# Editing a nanobody against a HEPN domain-containing protein

The surface this nanobody covers on its target, a HEPN domain-containing protein, is built from helices and neighboring loops. It is rich in acidic side chains, with hydrophobic and aromatic ones lying among them.

Target sequence: MSDELWCLWLQRAKSNLARAEFGRPAPDILYEDLCFDAQQACEKSLKALMIYFNVEVPRTHSIGYILKLIDESGKVHVPEILKEAAILTDYAVTTRYPGDWEPINEDEYKQAVSLAQEVYKWVLSIIK

Starting nanobody: QVQLQESGGGLVQPGGSLRLSCAASGFTPFRTTLSWVRQAPGEGREWVSSIDWSEGFPFYAKSVKGRFTIARDNVKNTLYLLMDSLKSDDTAVYYCAKSRLLLYGSPDSWGQGTQVTVSS

Predicted structure:
Amino acid sequence: MSDELWCLWLQRAKSNLARAEFGRPAPDILYEDLCFDAQQACEKSLKALMIYFNVEVPRTHSIGYILKLIDESGKVHVPEILKEAAILTDYAVTTRYPGDWEPINEDEYKQAVSLAQEVYKWVLSIIK
Amino acid sequence: QVQLQESGGGLVQPGGSLRLSCAASGFTPFRTTLSWVRQAPGEGREWVSSIDWSEGFPFYAKSVKGRFTIARDNVKNTLYLLMDSLKSDDTAVYYCAKSRLLLYGSPDSWGQGTQVTVSS
Repeated sequence: MSDELWCLWLQRAKSNLARAEFGRPAPDILYEDLCFDAQQACEKSLKALMIYFNVEVPRTHSIGYILKLIDESGKVHVPEILKEAAILTDYAVTTRYPGDWEPINEDEYKQAVSLAQEVYKWVLSIIK
Repeated sequence: QVQLQESGGGLVQPGGSLRLSCAASGFTPFRTTLSWVRQAPGEGREWVSSIDWSEGFPFYAKSVKGRFTIARDNVKNTLYLLMDSLKSDDTAVYYCAKSRLLLYGSPDSWGQGTQVTVSS
């Protein structure tokens, strides 16, 4: 068996990121779903890093809290620019529960994908 | 309909402190960033600080980090800026602004501004 549970988490993160990056090839695909995928890619990337460091993984979707725990672990310093990914947390909530919130626009989508890409790339740079 | 109303500006001596408030309404608590942006006489707008409303995660411009504190009160829907160690360079009209993007998008709503003057 692979001892590399973090590999499985990274594989799932990459899958989420690929869906987010693909965009809207059909008009029925909503930015809300793509931003959810970006949040999931980011969350899973960071949780993979925690597993790699043998740090306990919290049961949360909060990107800000996960980044805080990683930084406090002393295993690695989280670059200040990556802390901006904390805004992705909201996409785990608003896209799961349709309501009266404003639709996600293209600029928000592009920012979400960019942040998820930067976190994923950073995690890969730490793991091997 | 988003409404933003600043208060708490005034005249203060260098090294002094001031607390700005922004009464905010008509926005959802998710995907909302509230910011302080200032404009000195004859200058463009300068981003000061932002807070992610839903989680309260703060961000600061380099020029104010360590001196200013942004905070929010979810119950009163009020944004605060606690300004310490004020300098003459902090003299500006301070605006409360709402945006969807944390740092790089244009705000879609603005308050009327409150004047902060730091002079000896």

All structures here are computed, and each outcome reflects a predicted interface score, not a measured affinity. Numbering runs sequentially along each chain, without an antibody numbering scheme.

At the start, the binder's CDR1 loop rests against target T94 and W101, CDR2 lies beside target A86, T89 and D90, and CDR3 reaches target E84, I87, E102 and E108. Each mutant is made from, and compared with, the best design so far, called the reference. Residues belong to the binder unless marked as the target's.

## G105L

G105L is predicted to boost binding. Neither glycine nor leucine at this CDR3 position touches the target steadily, so direct contacts do not explain the gain. Leucine restricts the backbone more than glycine and may alter how the loop sits; elsewhere, R100 gains contact with target N105 and L103 leaves target E84. This mutant becomes the reference.

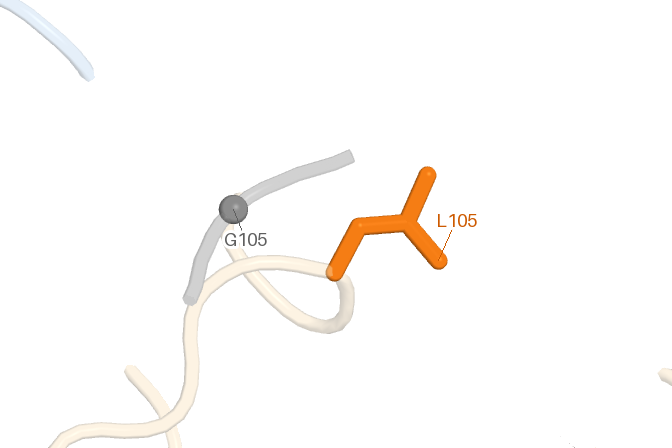
G105L, with the old side chain gray and the new one orange; target residues, blue in close-ups, are too distant to appear here. These views use one predicted model apiece and draw its polar contacts as dashes; some don't hold up in repeat predictions, and the text doesn't count them.

## L101K + L102F

The pair L101K + L102F brings a large predicted loss. In the reference, these CDR3 leucines both lie against target I87 and Y91, and L102 also reaches target E108, Q111 and A112. The mutant cannot be placed reliably on the target. A charge or a bulky ring may fit this patch poorly, but the two effects cannot be separated.

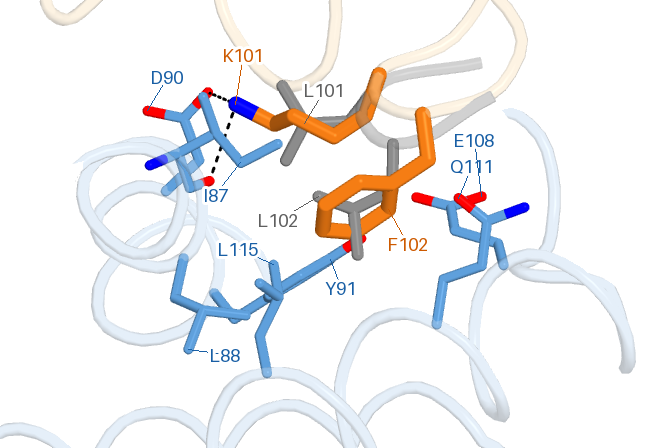
L101K + L102F among target I87, D90, Y91, E108 and Q111.

## T28V + R100S

With T28V + R100S, the nanobody is predicted to bind far worse. T28 in CDR1 normally touches target D100 and W101, while R100 in CDR3 forms a salt bridge with target E108 and a hydrogen bond to the backbone of target P103. No dependable binding arrangement emerges for the mutant. Removing a positive charge from this acidic neighborhood is a plausible cause, though T28V may contribute.

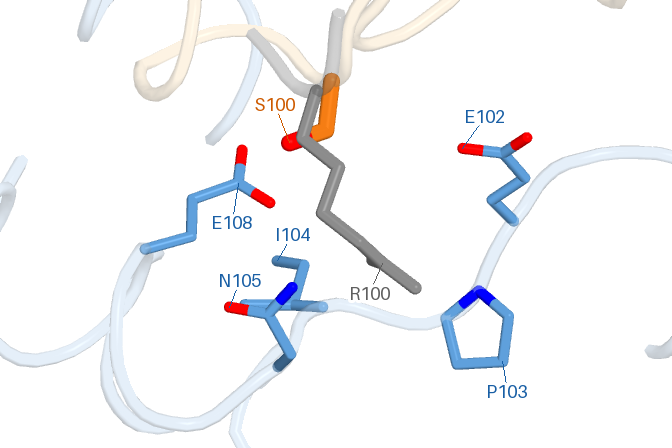
R100S beside target E102, P103, I104, N105 and E108.

## R100D + L103K

R100D + L103K is far inferior by the score. Aspartate puts a negative charge where arginine pairs with target E108, and lysine replaces a CDR3 leucine resting on target D107, E108 and Q111. Repulsion and lost packing could both matter, but the modelled complex is too uncertain to show new contacts.

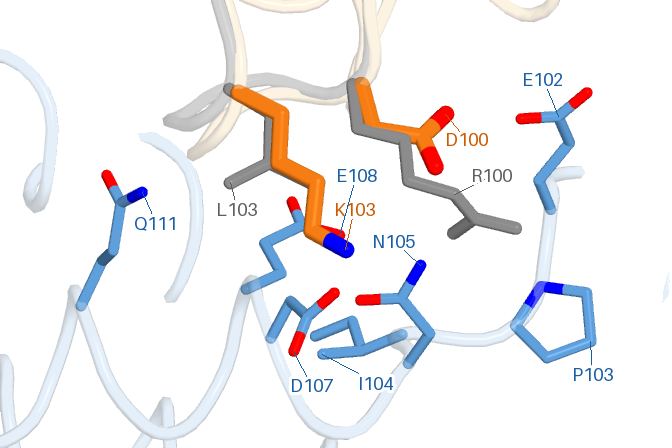
R100D + L103K laid onto the reference's pose, near target E102, P103, D107, E108 and Q111.

## L102T

On its own, L102T is predicted to diminish binding sharply. Leucine here spans target I87, Y91, E108, Q111 and A112, whereas the threonine mutant finds no convincing placement. Threonine is shorter and more polar, so it probably cannot fill the same space. The reference still carries only G105L.

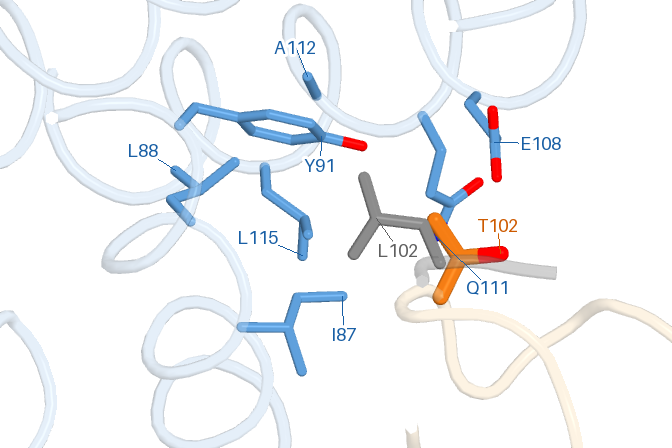
L102T with target I87, Y91, E108, Q111 and A112 around it.

## D52T + S54Y

Together, D52T + S54Y give a predicted gain. In CDR2, threonine keeps the contact that D52 makes with target I87 while removing a negative charge beside target D90. Tyrosine trades the hydrogen bond from S54 to target D90 for packing against target V93. Less repulsion, a broader contact surface or both may account for the result. Both edits enter the reference.

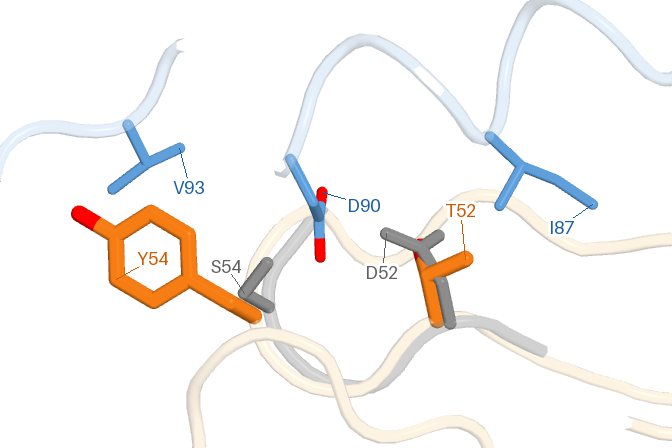
D52T + S54Y next to target I87, D90 and V93.

## L101D

L101D is predicted to be very harmful. The leucine nestles against target I87, D90 and Y91, with a backbone hydrogen bond to target E108; the mutant yields no trustworthy complex. Aspartate likely sacrifices hydrophobic packing while bringing a negative charge close to the target's own carboxylates.

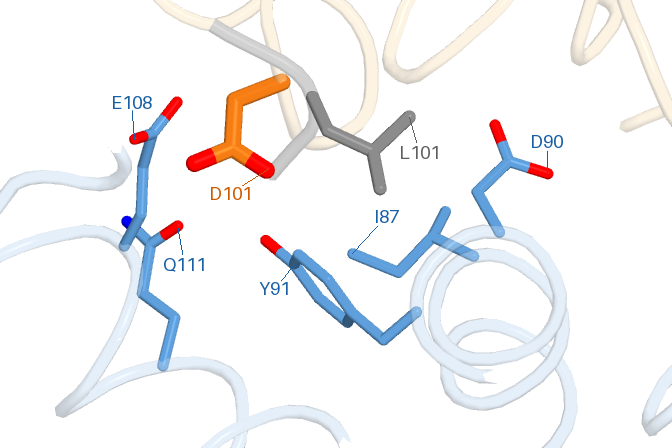
L101D amid target I87, D90, Y91, E108 and Q111.

## Y54M + L101H

The mutant Y54M + L101H is predicted to bind worse. Methionine loses the tyrosine's contact with target V93 and only grazes target D90. Histidine merely brushes target I87, Y91 and E108, which leucine engages steadily. Both sites loosen, so neither edit can take the blame alone, and neither is kept.

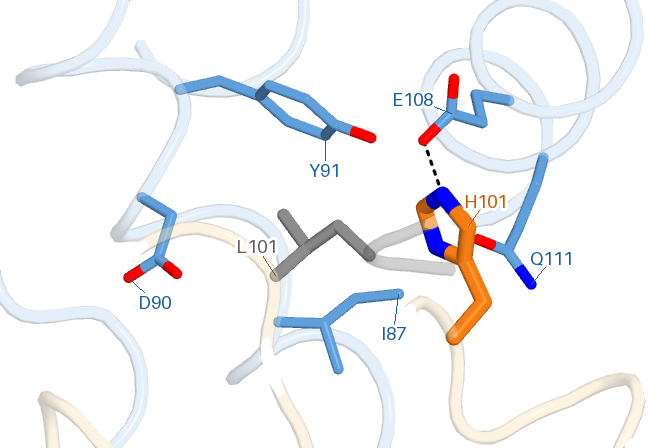
L101H facing target I87, D90, Y91, E108 and Q111.

## Y104K

Y104K is superior by the score. This CDR3 tyrosine hydrogen-bonds to target E84 and leans on target I87, yet its replacement makes only a glancing contact with target Q111. The local contacts therefore do not explain the gain. A positive charge may suit the acidic surface, or the benefit may lie elsewhere, as E55 gains a hydrogen bond to target S62 and F57 regains target G64. The edit is carried forward.

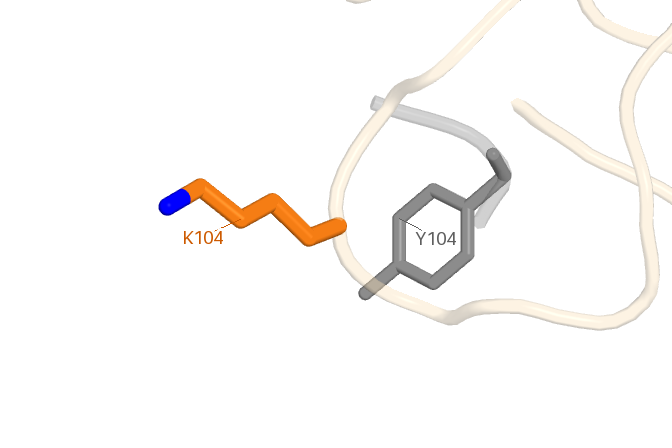
Y104K with the old binder laid onto the new pose and no target residue near enough to draw.

## F30G + R100K

F30G + R100K is predicted to be helpful. Glycine in CDR1 gives up the phenylalanine's contacts, which in the current reference are target V93 and Y97. Lysine keeps arginine's salt bridge with target E102 and its hydrogen bond to the backbone of target P103, and touches target N105 and E108, though the salt bridge to the latter goes.

Meanwhile, W53 and Y54 gain backbone hydrogen bonds to target D90. CDR2 may be settling more closely, but which edit allows this is unresolved. Both join the reference.

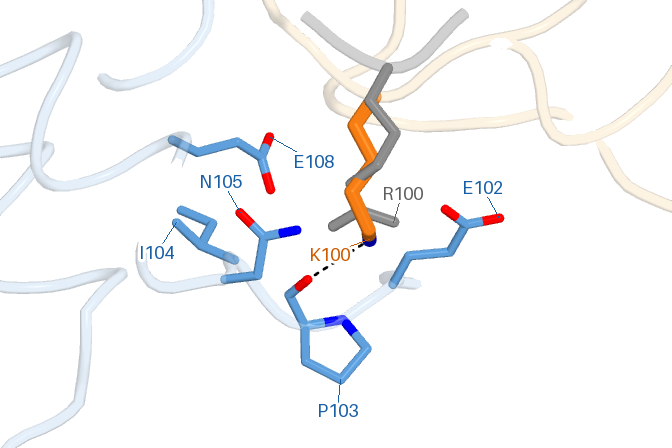
R100K alongside target E102, P103, I104, N105 and E108.

## T52N

A large predicted loss follows from T52N. Threonine sits against target I87, whereas asparagine only skims target A86, I87 and D90. The backbone hydrogen bonds from W53 and Y54 to target D90 also vanish. Threonine's compact, methyl-bearing side chain may help position the neighboring backbone in a way that asparagine cannot.

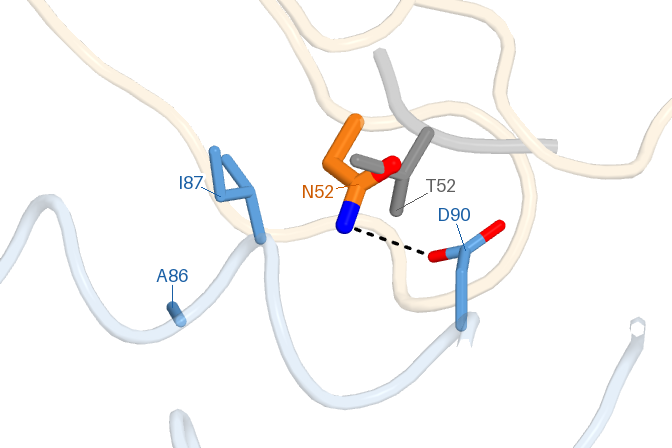
T52N near target A86, I87 and D90.

## K100S

K100S is predicted to diminish binding greatly. Serine hardly reaches target E102 and E108, so lysine's salt bridge and its hydrogen bond to target P103 are gone. Neighboring L101 also loses its hold on target I87 and E108. With no accompanying edit, this mutant supports the inference that position 100 needs a long, positive side chain.

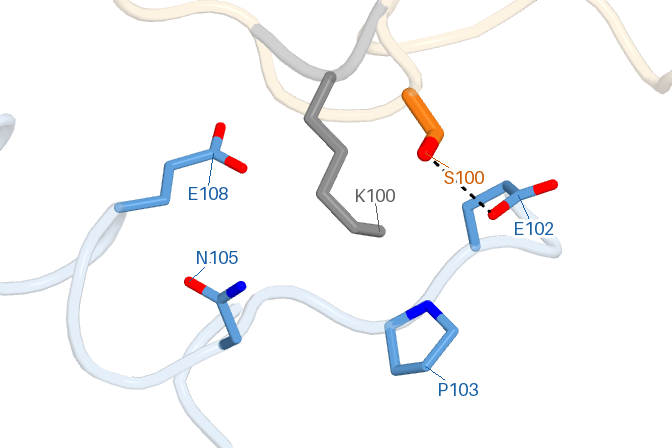
K100S opposite target E102, P103, N105 and E108.

## Y54S

Y54S, a return to the starting residue, is far inferior by the score. Tyrosine now covers target D90, V93 and T95, while serine retains just a faint contact with target D90. Backbone hydrogen bonds to that aspartate disappear from binder positions 53, 54 and 55. The ring appears both to supply packing and to steady the loop.

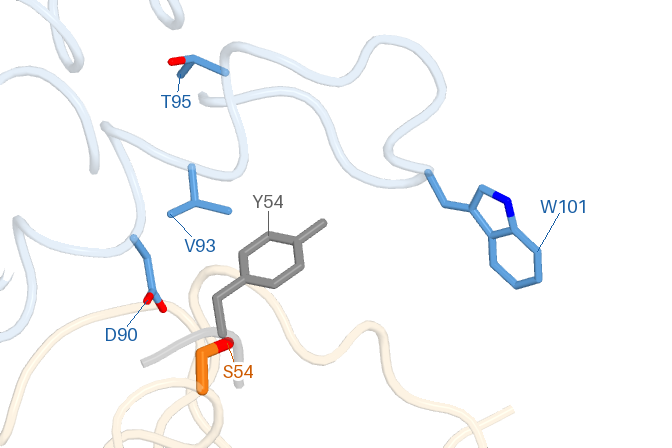
Y54S beside target D90, V93, T95 and W101.

## L103S

L103S is predicted to be harmful. In this reference, the leucine contacts target E84, I87, Q111 and L115, with a backbone hydrogen bond to target Q111. Serine keeps only a marginal touch on that glutamine, probably because it is too small and polar to cover the patch. Leucine stays.

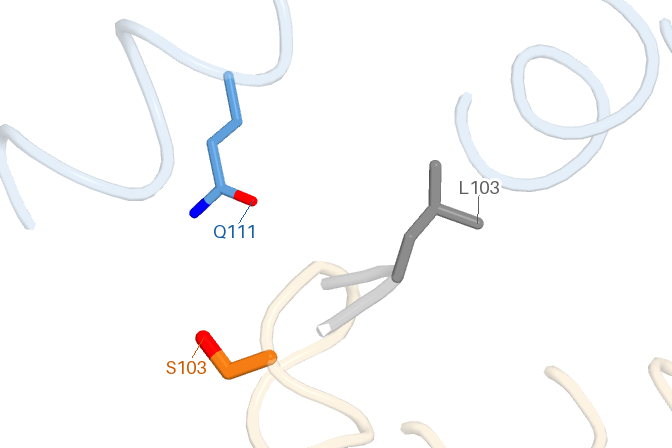
L103S and target Q111, with the old binder laid onto the new pose.

## L102Q + D108S

Combining L102Q + D108S produces a predicted loss. L102 now lies along target D107, E108 and Q111, and glutamine retains only target E108. Replacing the binder's D108 in CDR3 removes a negative charge near target E102, and the serine makes no stable contact. Any electrostatic relief seems outweighed by lost packing, although neither edit is tested alone.

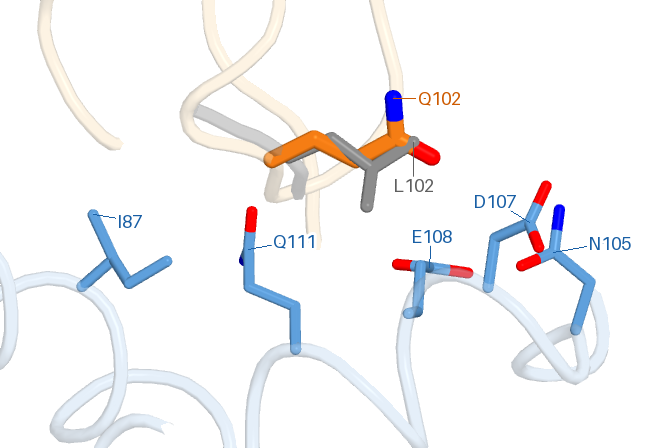
L102Q with target I87, N105, D107, E108 and Q111.

## Y54S + K100R

Y54S + K100R is predicted to bind worse than the reference. Serine again loses the ring's contacts with target V93 and T95, while arginine forms salt bridges with both target E102 and E108, where lysine bridges only to the former. The loss is milder than with Y54S alone, suggesting that arginine partly compensates. The earlier gain from F30G + R100K therefore should not be read as a general preference for lysine.

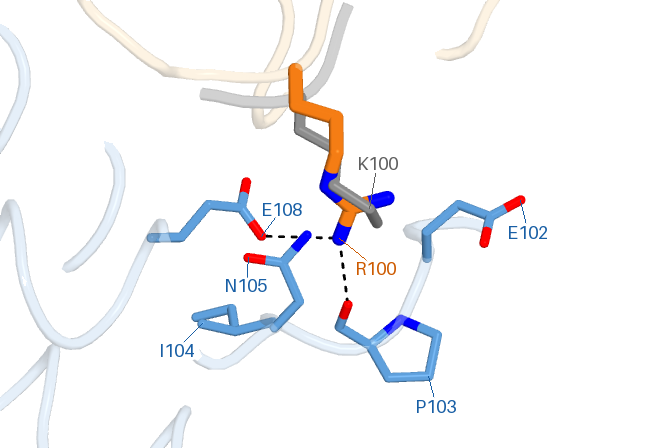
K100R next to target E102, P103, I104, N105 and E108.

## T52Y + L102R

T52Y + L102R is predicted to be strongly harmful. Tyrosine keeps threonine's contact with target I87 and adds target A86, while arginine leaves the leucine's site along target D107, E108 and Q111 for target I87. W53 and Y54 lose their backbone hydrogen bonds to target D90. Either larger side chain might displace the loops, and the reference is unchanged.

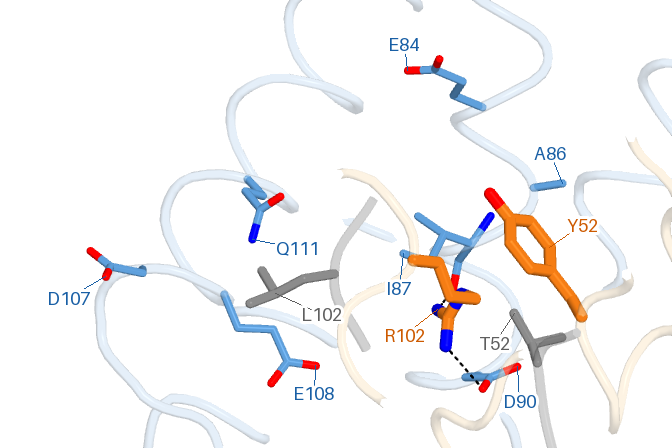
T52Y + L102R among target A86, I87, D90, D107, E108 and Q111.

## What this target wants from a binder

The best design overall carries F30G + D52T + S54Y + R100K + Y104K + G105L. It is predicted to bind far better than the starting nanobody, although confidence in its modelled interface is only moderate.

Final nanobody: QVQLQESGGGLVQPGGSLRLSCAASGFTPGRTTLSWVRQAPGEGREWVSSITWYEGFPFYAKSVKGRFTIARDNVKNTLYLLMDSLKSDDTAVYYCAKSKLLLKLSPDSWGQGTQVTVSS

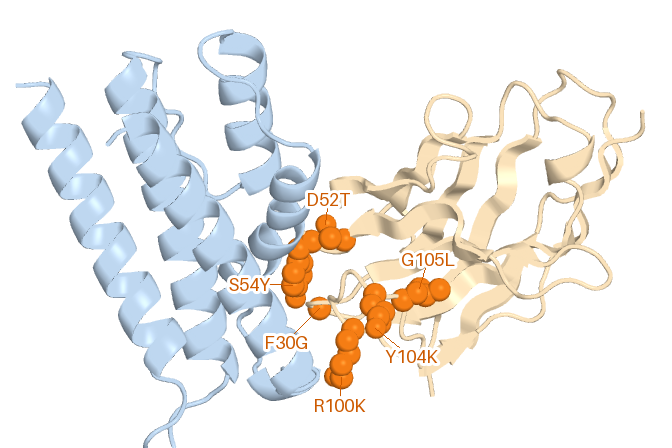
The whole final complex, with the target pale blue, the binder pale orange and side chains that differ from the start as orange spheres.

In CDR3, the predictions favor a long, positive side chain at position 100, lysine or arginine, facing target E102 and E108. They also favor leucines at positions 101 to 103, which together cover target I87, Y91, Q111 and L115. The target's acidity does not make positive charge welcome everywhere: every mutant placing lysine or arginine in this leucine stretch is predicted to bind worse, though each includes another edit.

In CDR2, the predictions favor a compact threonine at position 52 against target I87 and an aromatic tyrosine at 54 over target V93 and T95, with the backbone of positions 53 to 55 hydrogen-bonding to target D90. Lysine at 104 and leucine at 105 in CDR3 are predicted to help despite little or no direct contact, while the contribution of glycine at 30 remains unseparated.

The predictions argue against serine or aspartate at position 100, polar or charged replacements for the leucines at 101 to 103, shrinking Y54, and edits that pull the CDR2 backbone away from target D90.